Researcher: The target is a DUF2087 domain-containing protein.

Target sequence: MTAQALAGALADDVRRQVFAAIVLGGADAPAVAGRTGLSARQVVTAIRRLVDAGLVTGGDRDLRVDADRLREAARTPSVPRPADDPTDRVLRTFVSDGRLTGLPAQRGRRRVVLAHVAKSFEPGVRYPERAVDEVLRHWCERGGCDHAALRRYLVDEQLMAREQGVYWRIGD

Starting binder: NNSERDRKERKRIVKAFSDLFEKGMRGELSKEELKRVYEEGIKTFSPKNRDALEAMYEFLKKVFF

Modeller: Every structure and binding effect discussed here is computed rather than measured.

Researcher: Could Ser18Asp with Phe21Val weaken the binder's interaction with the target?

Modeller: Yes, it is predicted to weaken it greatly. In the starting binder's first helix, Ser18 hydrogen-bonds to target Arg16, and Phe21 rests against target Leu10 and Phe19. The variant cannot be placed reliably, so its contacts are unknown. Valine may be too short to replace the ring, but either change could be responsible.

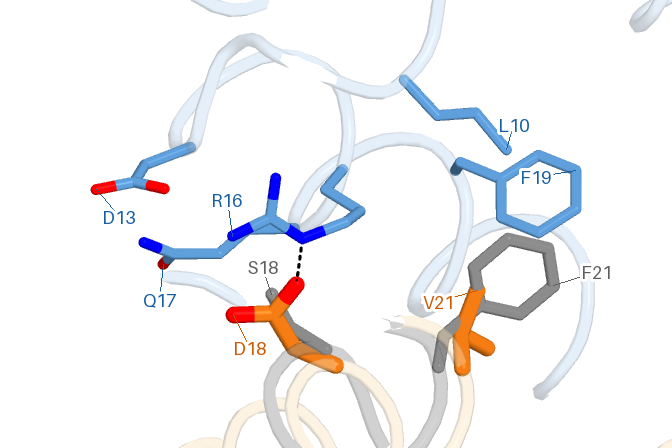
Ser18Asp and Phe21Val, with old side chains in gray, new ones in orange, and target residues including Leu10, Arg16 and Phe19 in blue. Dashes in these pictures mark polar contacts in a single prediction; the discussion ignores those that don't recur across predictions.

Researcher: Is Val14Gly with Lys15Arg harmful or helpful?

Modeller: Very harmful, by prediction. Val14, in the binder's first helix, fits against target Gln17, Ala21 and Arg35, whereas glycine only grazes target Ala20 and Leu24. Binder position 15 makes no lasting contact either way. The binder shifts, and its Lys11 leaves target Thr36 and Gly37. Glycine plausibly leaves a gap and loosens the helix.

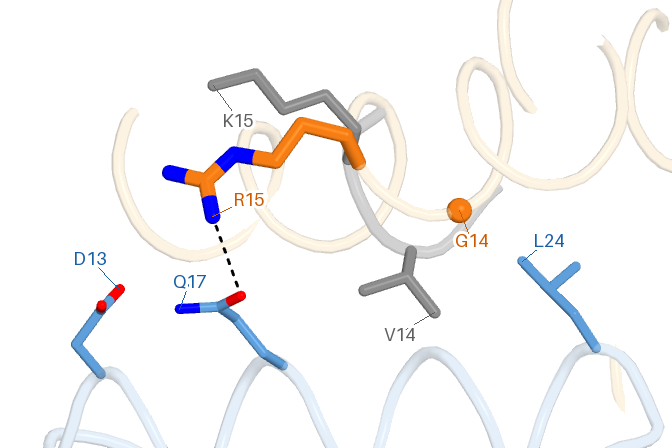
Val14Gly and Lys15Arg near target Asp13, Gln17 and Leu24, with the old binder overlaid on the new pose.

Researcher: Does Val14Phe with Phe65Asp give a better binder than the starting one?

Modeller: No, a far poorer one is predicted, with no dependable placement on the target. A phenylalanine ring may crowd the space that binder Val14 fills. The binder's terminal Phe65, which only brushes target Arg71, changes too, so the cause is unsettled.

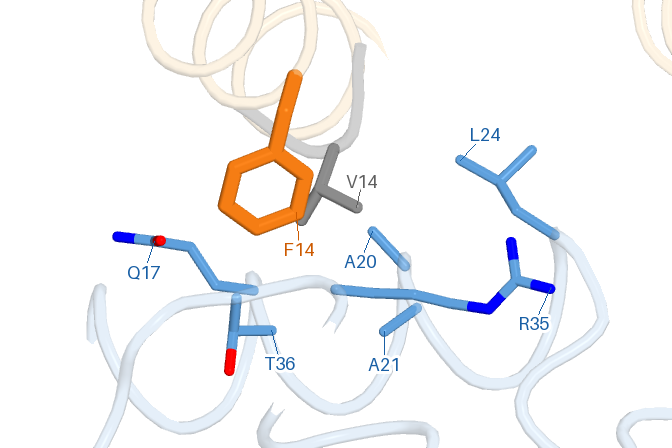
Val14Phe overlaid on the earlier pose, near target Gln17, Ala21 and Arg35.

Researcher: Do Gly27Met and Glu32Met make the binder weaker?

Modeller: No, predicted binding is about unchanged. Neither original residue holds a steady contact. The binder adopts a different pose, with its loop residue Met27 against target Arg81 and Arg92, while Met32 in its second helix stays free. The new contacts bring no evident gain, so the starting binder remains the working design.

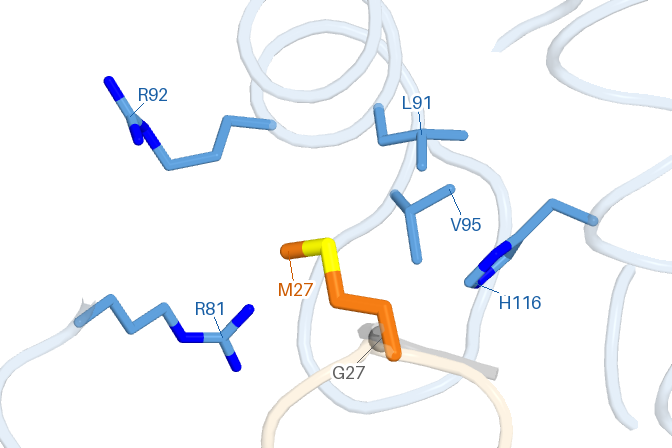
Gly27Met near target Arg81 and Arg92, with the old binder overlaid on the new pose.

Researcher: Could Lys11Asn with Lys62Glu weaken the interaction?

Modeller: Unlikely; it is expected to stay similar. Binder Asn11 only skims target Thr36 and Gly37, where lysine rests. In the binder's third helix, Lys62 forms a salt bridge with target Asp68; Glu62 faces that like charge but pairs with target Arg71 instead, which may compensate.

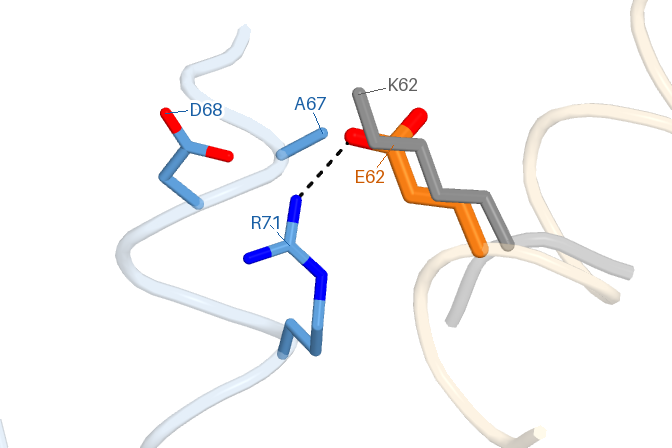
Lys62Glu beside target Ala67, Asp68 and Arg71.

Researcher: Is Leu29Met with Phe59Asp harmful or helpful?

Modeller: Very harmful, according to the prediction, which yields no trustworthy pose. Binder Leu29 is a loop residue without a steady contact. Phe59, in the binder's third helix, sits among target Phe19, Val23, Val65, Ala67 and Leu70. Burying a charge in that nonpolar patch would be costly, making Phe59Asp the likelier cause, though it is not isolated.

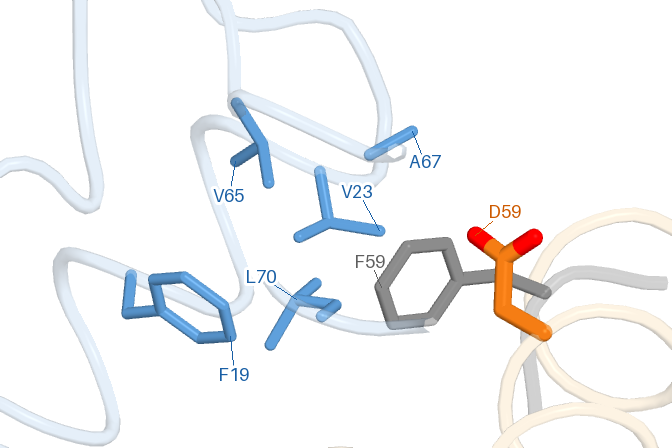
Phe59Asp among target Phe19, Val23, Val65, Ala67 and Leu70.

Researcher: Is the variant with Ala55Ile and Met56Ala a better binder than the working design?

Modeller: Yes, it is predicted to be far better, and both changes enter the working design. In the binder's third helix, Ala55 meets only target Leu24, while isoleucine also reaches target Val23. Binder position 56 just brushes target Leu24 before and after, and binder Phe17 loses its contact with target Phe19. The branched side chain probably covers the nonpolar surface more fully, and trimming its neighbor may make room, but their contributions cannot be separated.

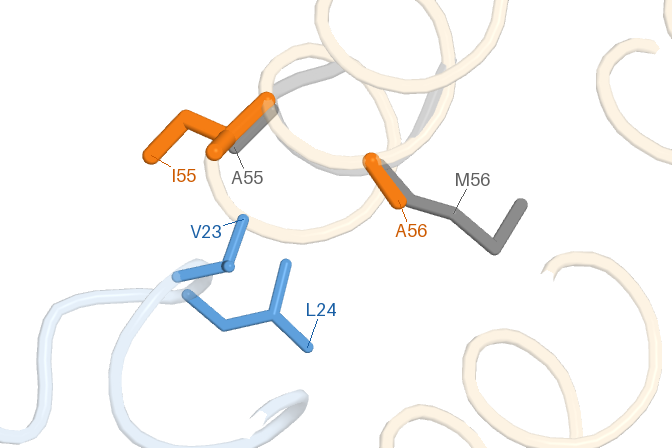
Ala55Ile and Met56Ala beside target Val23 and Leu24, with the old binder overlaid on the new pose.

Researcher: Do Val14Phe and Ile55Thr make this binder weaker?

Modeller: Yes, much weaker as modelled. Binder Phe14 keeps valine's contacts with target Ala21 and Arg35 but trades target Gln17 for Leu24. Binder Thr55, smaller and more polar than isoleucine, loses target Val23. The pose shifts, taking binder Lys11 off target Thr36 and Gly37. Both crowding and reduced nonpolar cover could contribute.

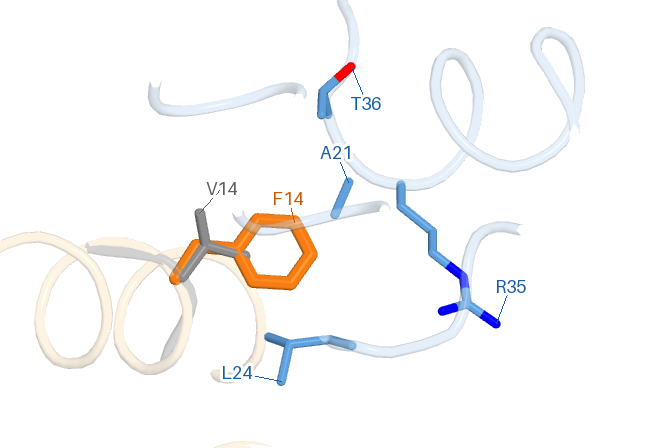
Val14Phe near target Ala21, Leu24 and Arg35, with the old binder overlaid on the new pose.

Researcher: Could Glu22Leu with Ala52Asp weaken the interaction?

Modeller: Unlikely; it is predicted to strengthen it, and the working design takes both. In the binder's first helix, Leu22 gives up glutamate's salt bridge to target Arg16 but still lies against that residue. In its third helix, Asp52 replaces alanine's faint contact with target Leu24 with a salt bridge to target Arg35. The gain could come from that pairing, from leucine suiting arginine's nonpolar stem, or both.

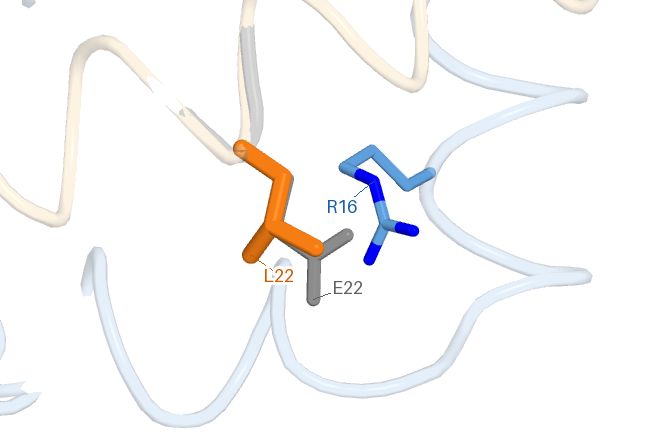
Glu22Leu beside target Arg16, with the old binder overlaid on the new pose.

Researcher: Is Asp19Glu with Met25Leu harmful or helpful?

Modeller: Neither, the prediction suggests, so neither is kept. In the binder's first helix, Asp19 sits near the like charge of target Asp13, while Glu19 has no steady partner. Binder Leu25 extends methionine's contact with target Leu10 to Leu6 and Ala7. Losses elsewhere, including binder Ser18's hydrogen bond to target Arg16, may offset these apparent benefits.

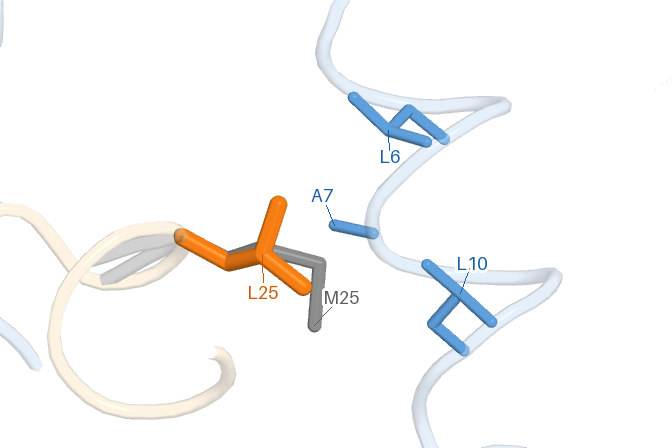
Met25Leu near target Leu6, Ala7 and Leu10, with the old binder overlaid on the new pose.

Researcher: Does Val14Ala with Met25Leu bind better than the working design?

Modeller: No, it is a poorer binder by prediction. Binder Ala14 loses valine's snug contacts and only grazes target Ala20 and Leu24. The pose shifts, with binder Leu25 against target Ala3, Leu6 and Ala7. Since Met25Leu is tolerated in the previous variant, suspicion falls on alanine being too small.

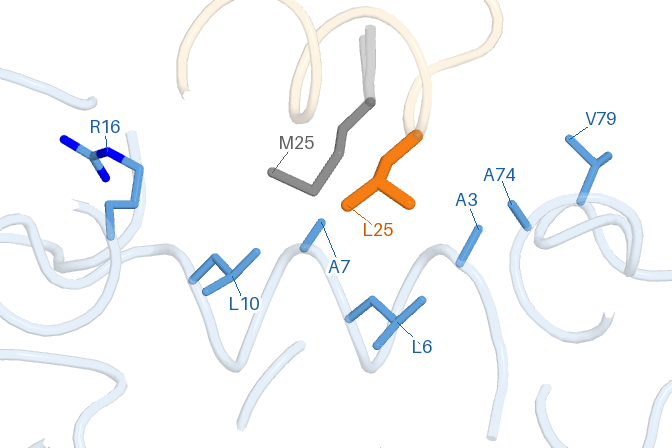
Met25Leu near target Ala3, Leu6, Ala7 and Leu10.

Researcher: Do Val14Tyr and Gly27Trp make the binder weaker?

Modeller: Yes, predicted binding is much weaker. Binder Tyr14 spreads beyond valine's site onto target Ala20, Leu24 and Thr36, and hydrogen-bonds to target Arg35. Binder Trp27 reaches target Arg109 and the backbone of target Ala74, which glycine does not. Yet the binder shifts, and its Lys11 and Lys15 lose contacts. The bulky rings may gain their contacts at the expense of the overall fit.

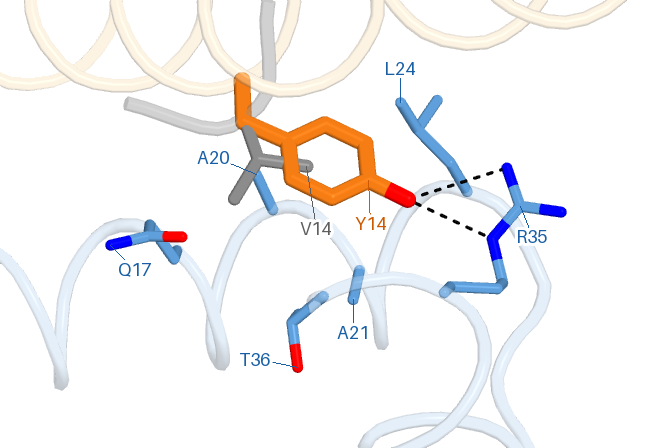
Val14Tyr among target Gln17, Ala20, Ala21, Leu24, Arg35 and Thr36.

Researcher: Could Arg10Gln with Phe17Ile weaken the interaction?

Modeller: Yes, it is expected to. In the binder's first helix, Gln10 replaces arginine's like-charge encounter with target Arg35 with a hydrogen bond, which looks favorable. But binder Phe17 spans target Ala20, Val23 and Leu24, and isoleucine no longer reaches Val23. The missing ring is the more plausible cause.

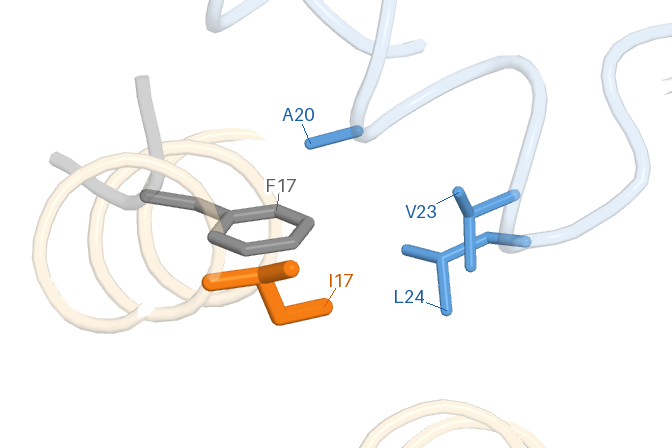
Phe17Ile beside target Ala20, Val23 and Leu24.

Researcher: Is Gly27Asp with Phe65Glu harmful or helpful?

Modeller: Neither, as modelled. Binder Asp27 adds a salt bridge to target Arg109, and binder Glu65 turns a glancing contact with target Arg71 into a backbone hydrogen bond. Binder Phe64 loses target Ala74. Polar contacts at the rim compete with water and may add little, and the working design stays as it is.

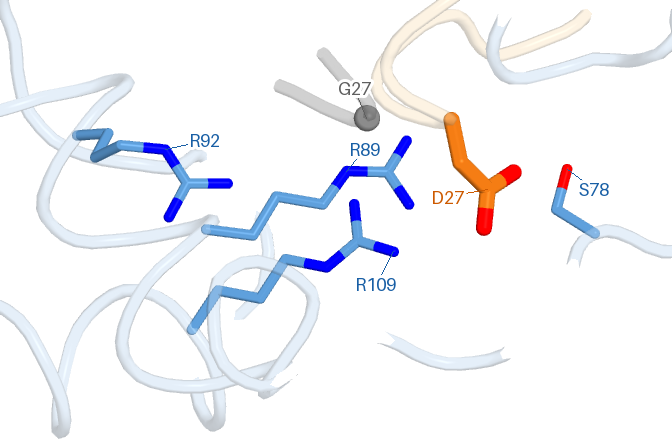
Gly27Asp near target Ser78, Arg89, Arg92 and Arg109.

Researcher: Is the variant with Lys11Glu and Met25Ala a better binder than the working design?

Modeller: No, they are predicted to be on par. Binder Glu11 lies against target Thr36 and Gly37 just as lysine does, suggesting that this contact needs no particular charge. The pose shifts, and binder Ala25 meets target Leu6 and Ala7 instead of Leu10. Target Arg16 gains a salt bridge with binder Asp19 and loses a hydrogen bond with binder Ser18, perhaps an even trade.

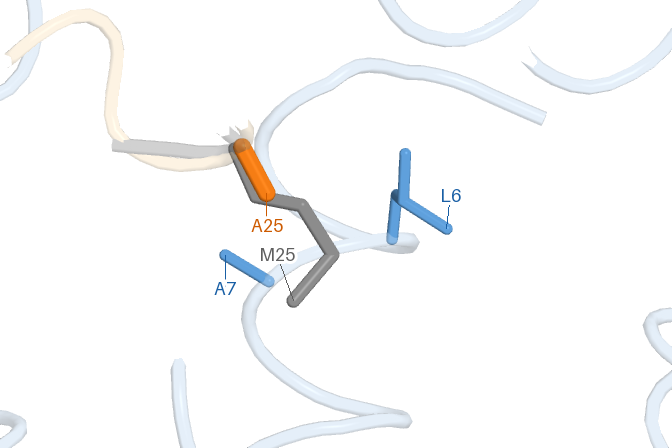
Met25Ala near target Leu6 and Ala7, with the old binder overlaid on the new pose.

Researcher: Do Arg10Trp and Glu28Tyr make the binder weaker?

Modeller: Yes, far weaker in the prediction. Binder Trp10 removes the like charge beside target Arg35 and lies across target Ala21, Leu24, Arg35 and Thr36. In the binder's loop, position 28 goes from no steady contact to brushing target His116. The pose shifts, separating binder Ile55 from target Val23 and binder Phe59 from target Phe19. Those central losses may outweigh the added contacts.

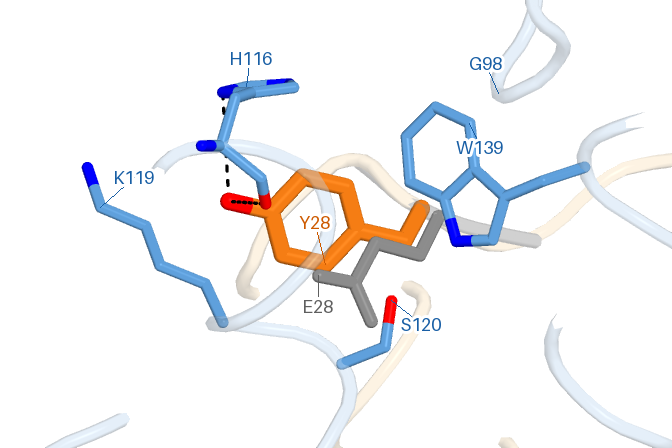
Glu28Tyr near target His116, Lys119 and Trp139, with the old binder overlaid on the new pose.

Researcher: Could Lys11Glu with Asp52Lys weaken the interaction?

Modeller: Unlikely; computed binding stays similar. Binder Glu11 again keeps the contacts with target Thr36 and Gly37, while binder Lys52 puts a like charge beside target Arg35 in place of the salt bridge. The contacts do not explain this tolerance. It suggests that the bridge is dispensable, unless Glu11 compensates.

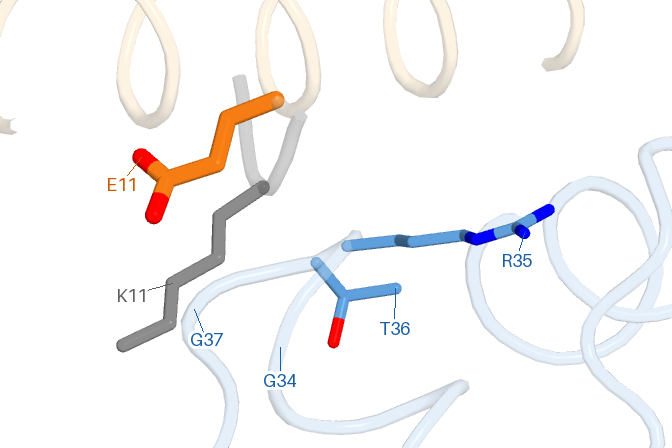
Lys11Glu beside target Gly34, Arg35, Thr36 and Gly37.

Researcher: Is Phe17Pro with Lys62Gln harmful or helpful?

Modeller: Very harmful, by prediction. Binder Pro17 loses the ring's hold on target Val23 and Leu24 and scarcely reaches target Ala20; proline also tends to disrupt helices. Binder Gln62 retains lysine's backbone hydrogen bond to target Arg71 but loses target Ala67 and the Asp68 salt bridge. Proline is the stronger suspect, since an earlier variant tolerates losing that bridge.

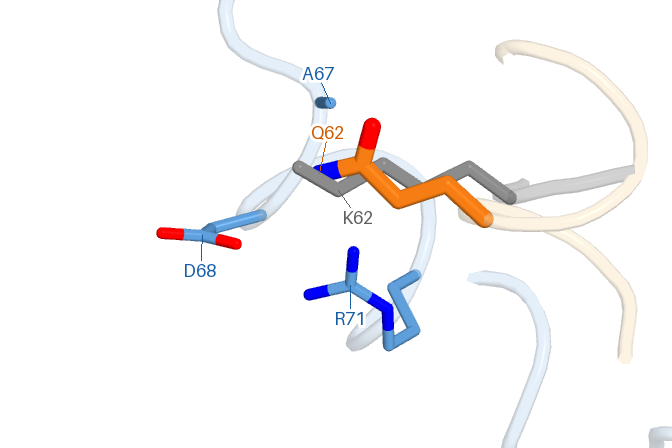
Lys62Gln beside target Ala67, Asp68 and Arg71.

Researcher: Does Glu32Arg with Lys61Arg give a better binder than the working design?

Modeller: No, the two are on par as modelled. Binder position 32 has no lasting contact with either charge, and in the binder's third helix Arg61 loses only lysine's slight touch on target Arg71. Both positions probably lie too far out to matter much.

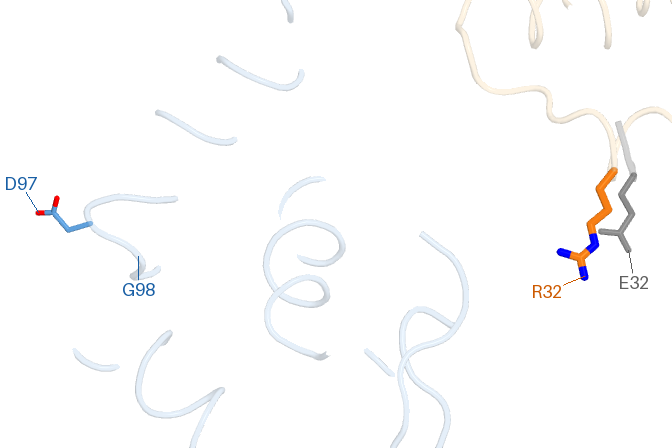
Glu32Arg with target Asp97 and Gly98.

Researcher: Which design comes out best overall?

Modeller: The one carrying Glu22Leu, Ala52Asp, Ala55Ile and Met56Ala. It is predicted to bind far better than the starting binder, and its interface is modelled with confidence.

Final binder: NNSERDRKERKRIVKAFSDLFLKGMRGELSKEELKRVYEEGIKTFSPKNRDDLEIAYEFLKKVFF

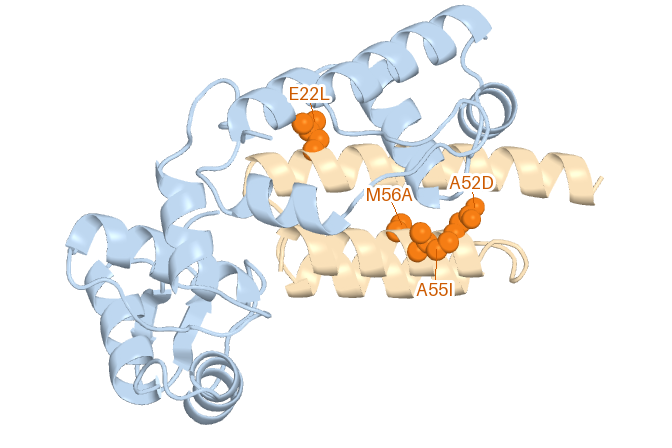
The whole final complex, with the target pale blue, the binder pale orange, and side chains that differ from the start as orange spheres.

Researcher: What does this target want from a binder?

Modeller: The predictions favor a nonpolar face formed by the binder's first and third helices, covering target Leu10, Phe19, Val23, Leu24 and Leu70. That means phenylalanines at binder positions 17, 21 and 59, and isoleucine at 55 alongside alanine at 56. At binder position 14 they favor valine, since every variant with something smaller or larger there fares worse. Because the changes come in pairs, these individual preferences are inferences.

Around that core, the favored design sets binder Ser18 for hydrogen bonding and Leu22 for nonpolar contact against target Arg16. Binder Asp52 and Lys62 pair with target Arg35 and Asp68, though variants reversing either charge hold level, and binder positions 11, 25 and 32 also appear tolerant. The predictions argue against charge or proline in the nonpolar core, against shrinking its rings, and against bulky aromatics at binder positions 10 or 14, where extra contacts can come with a displaced binder.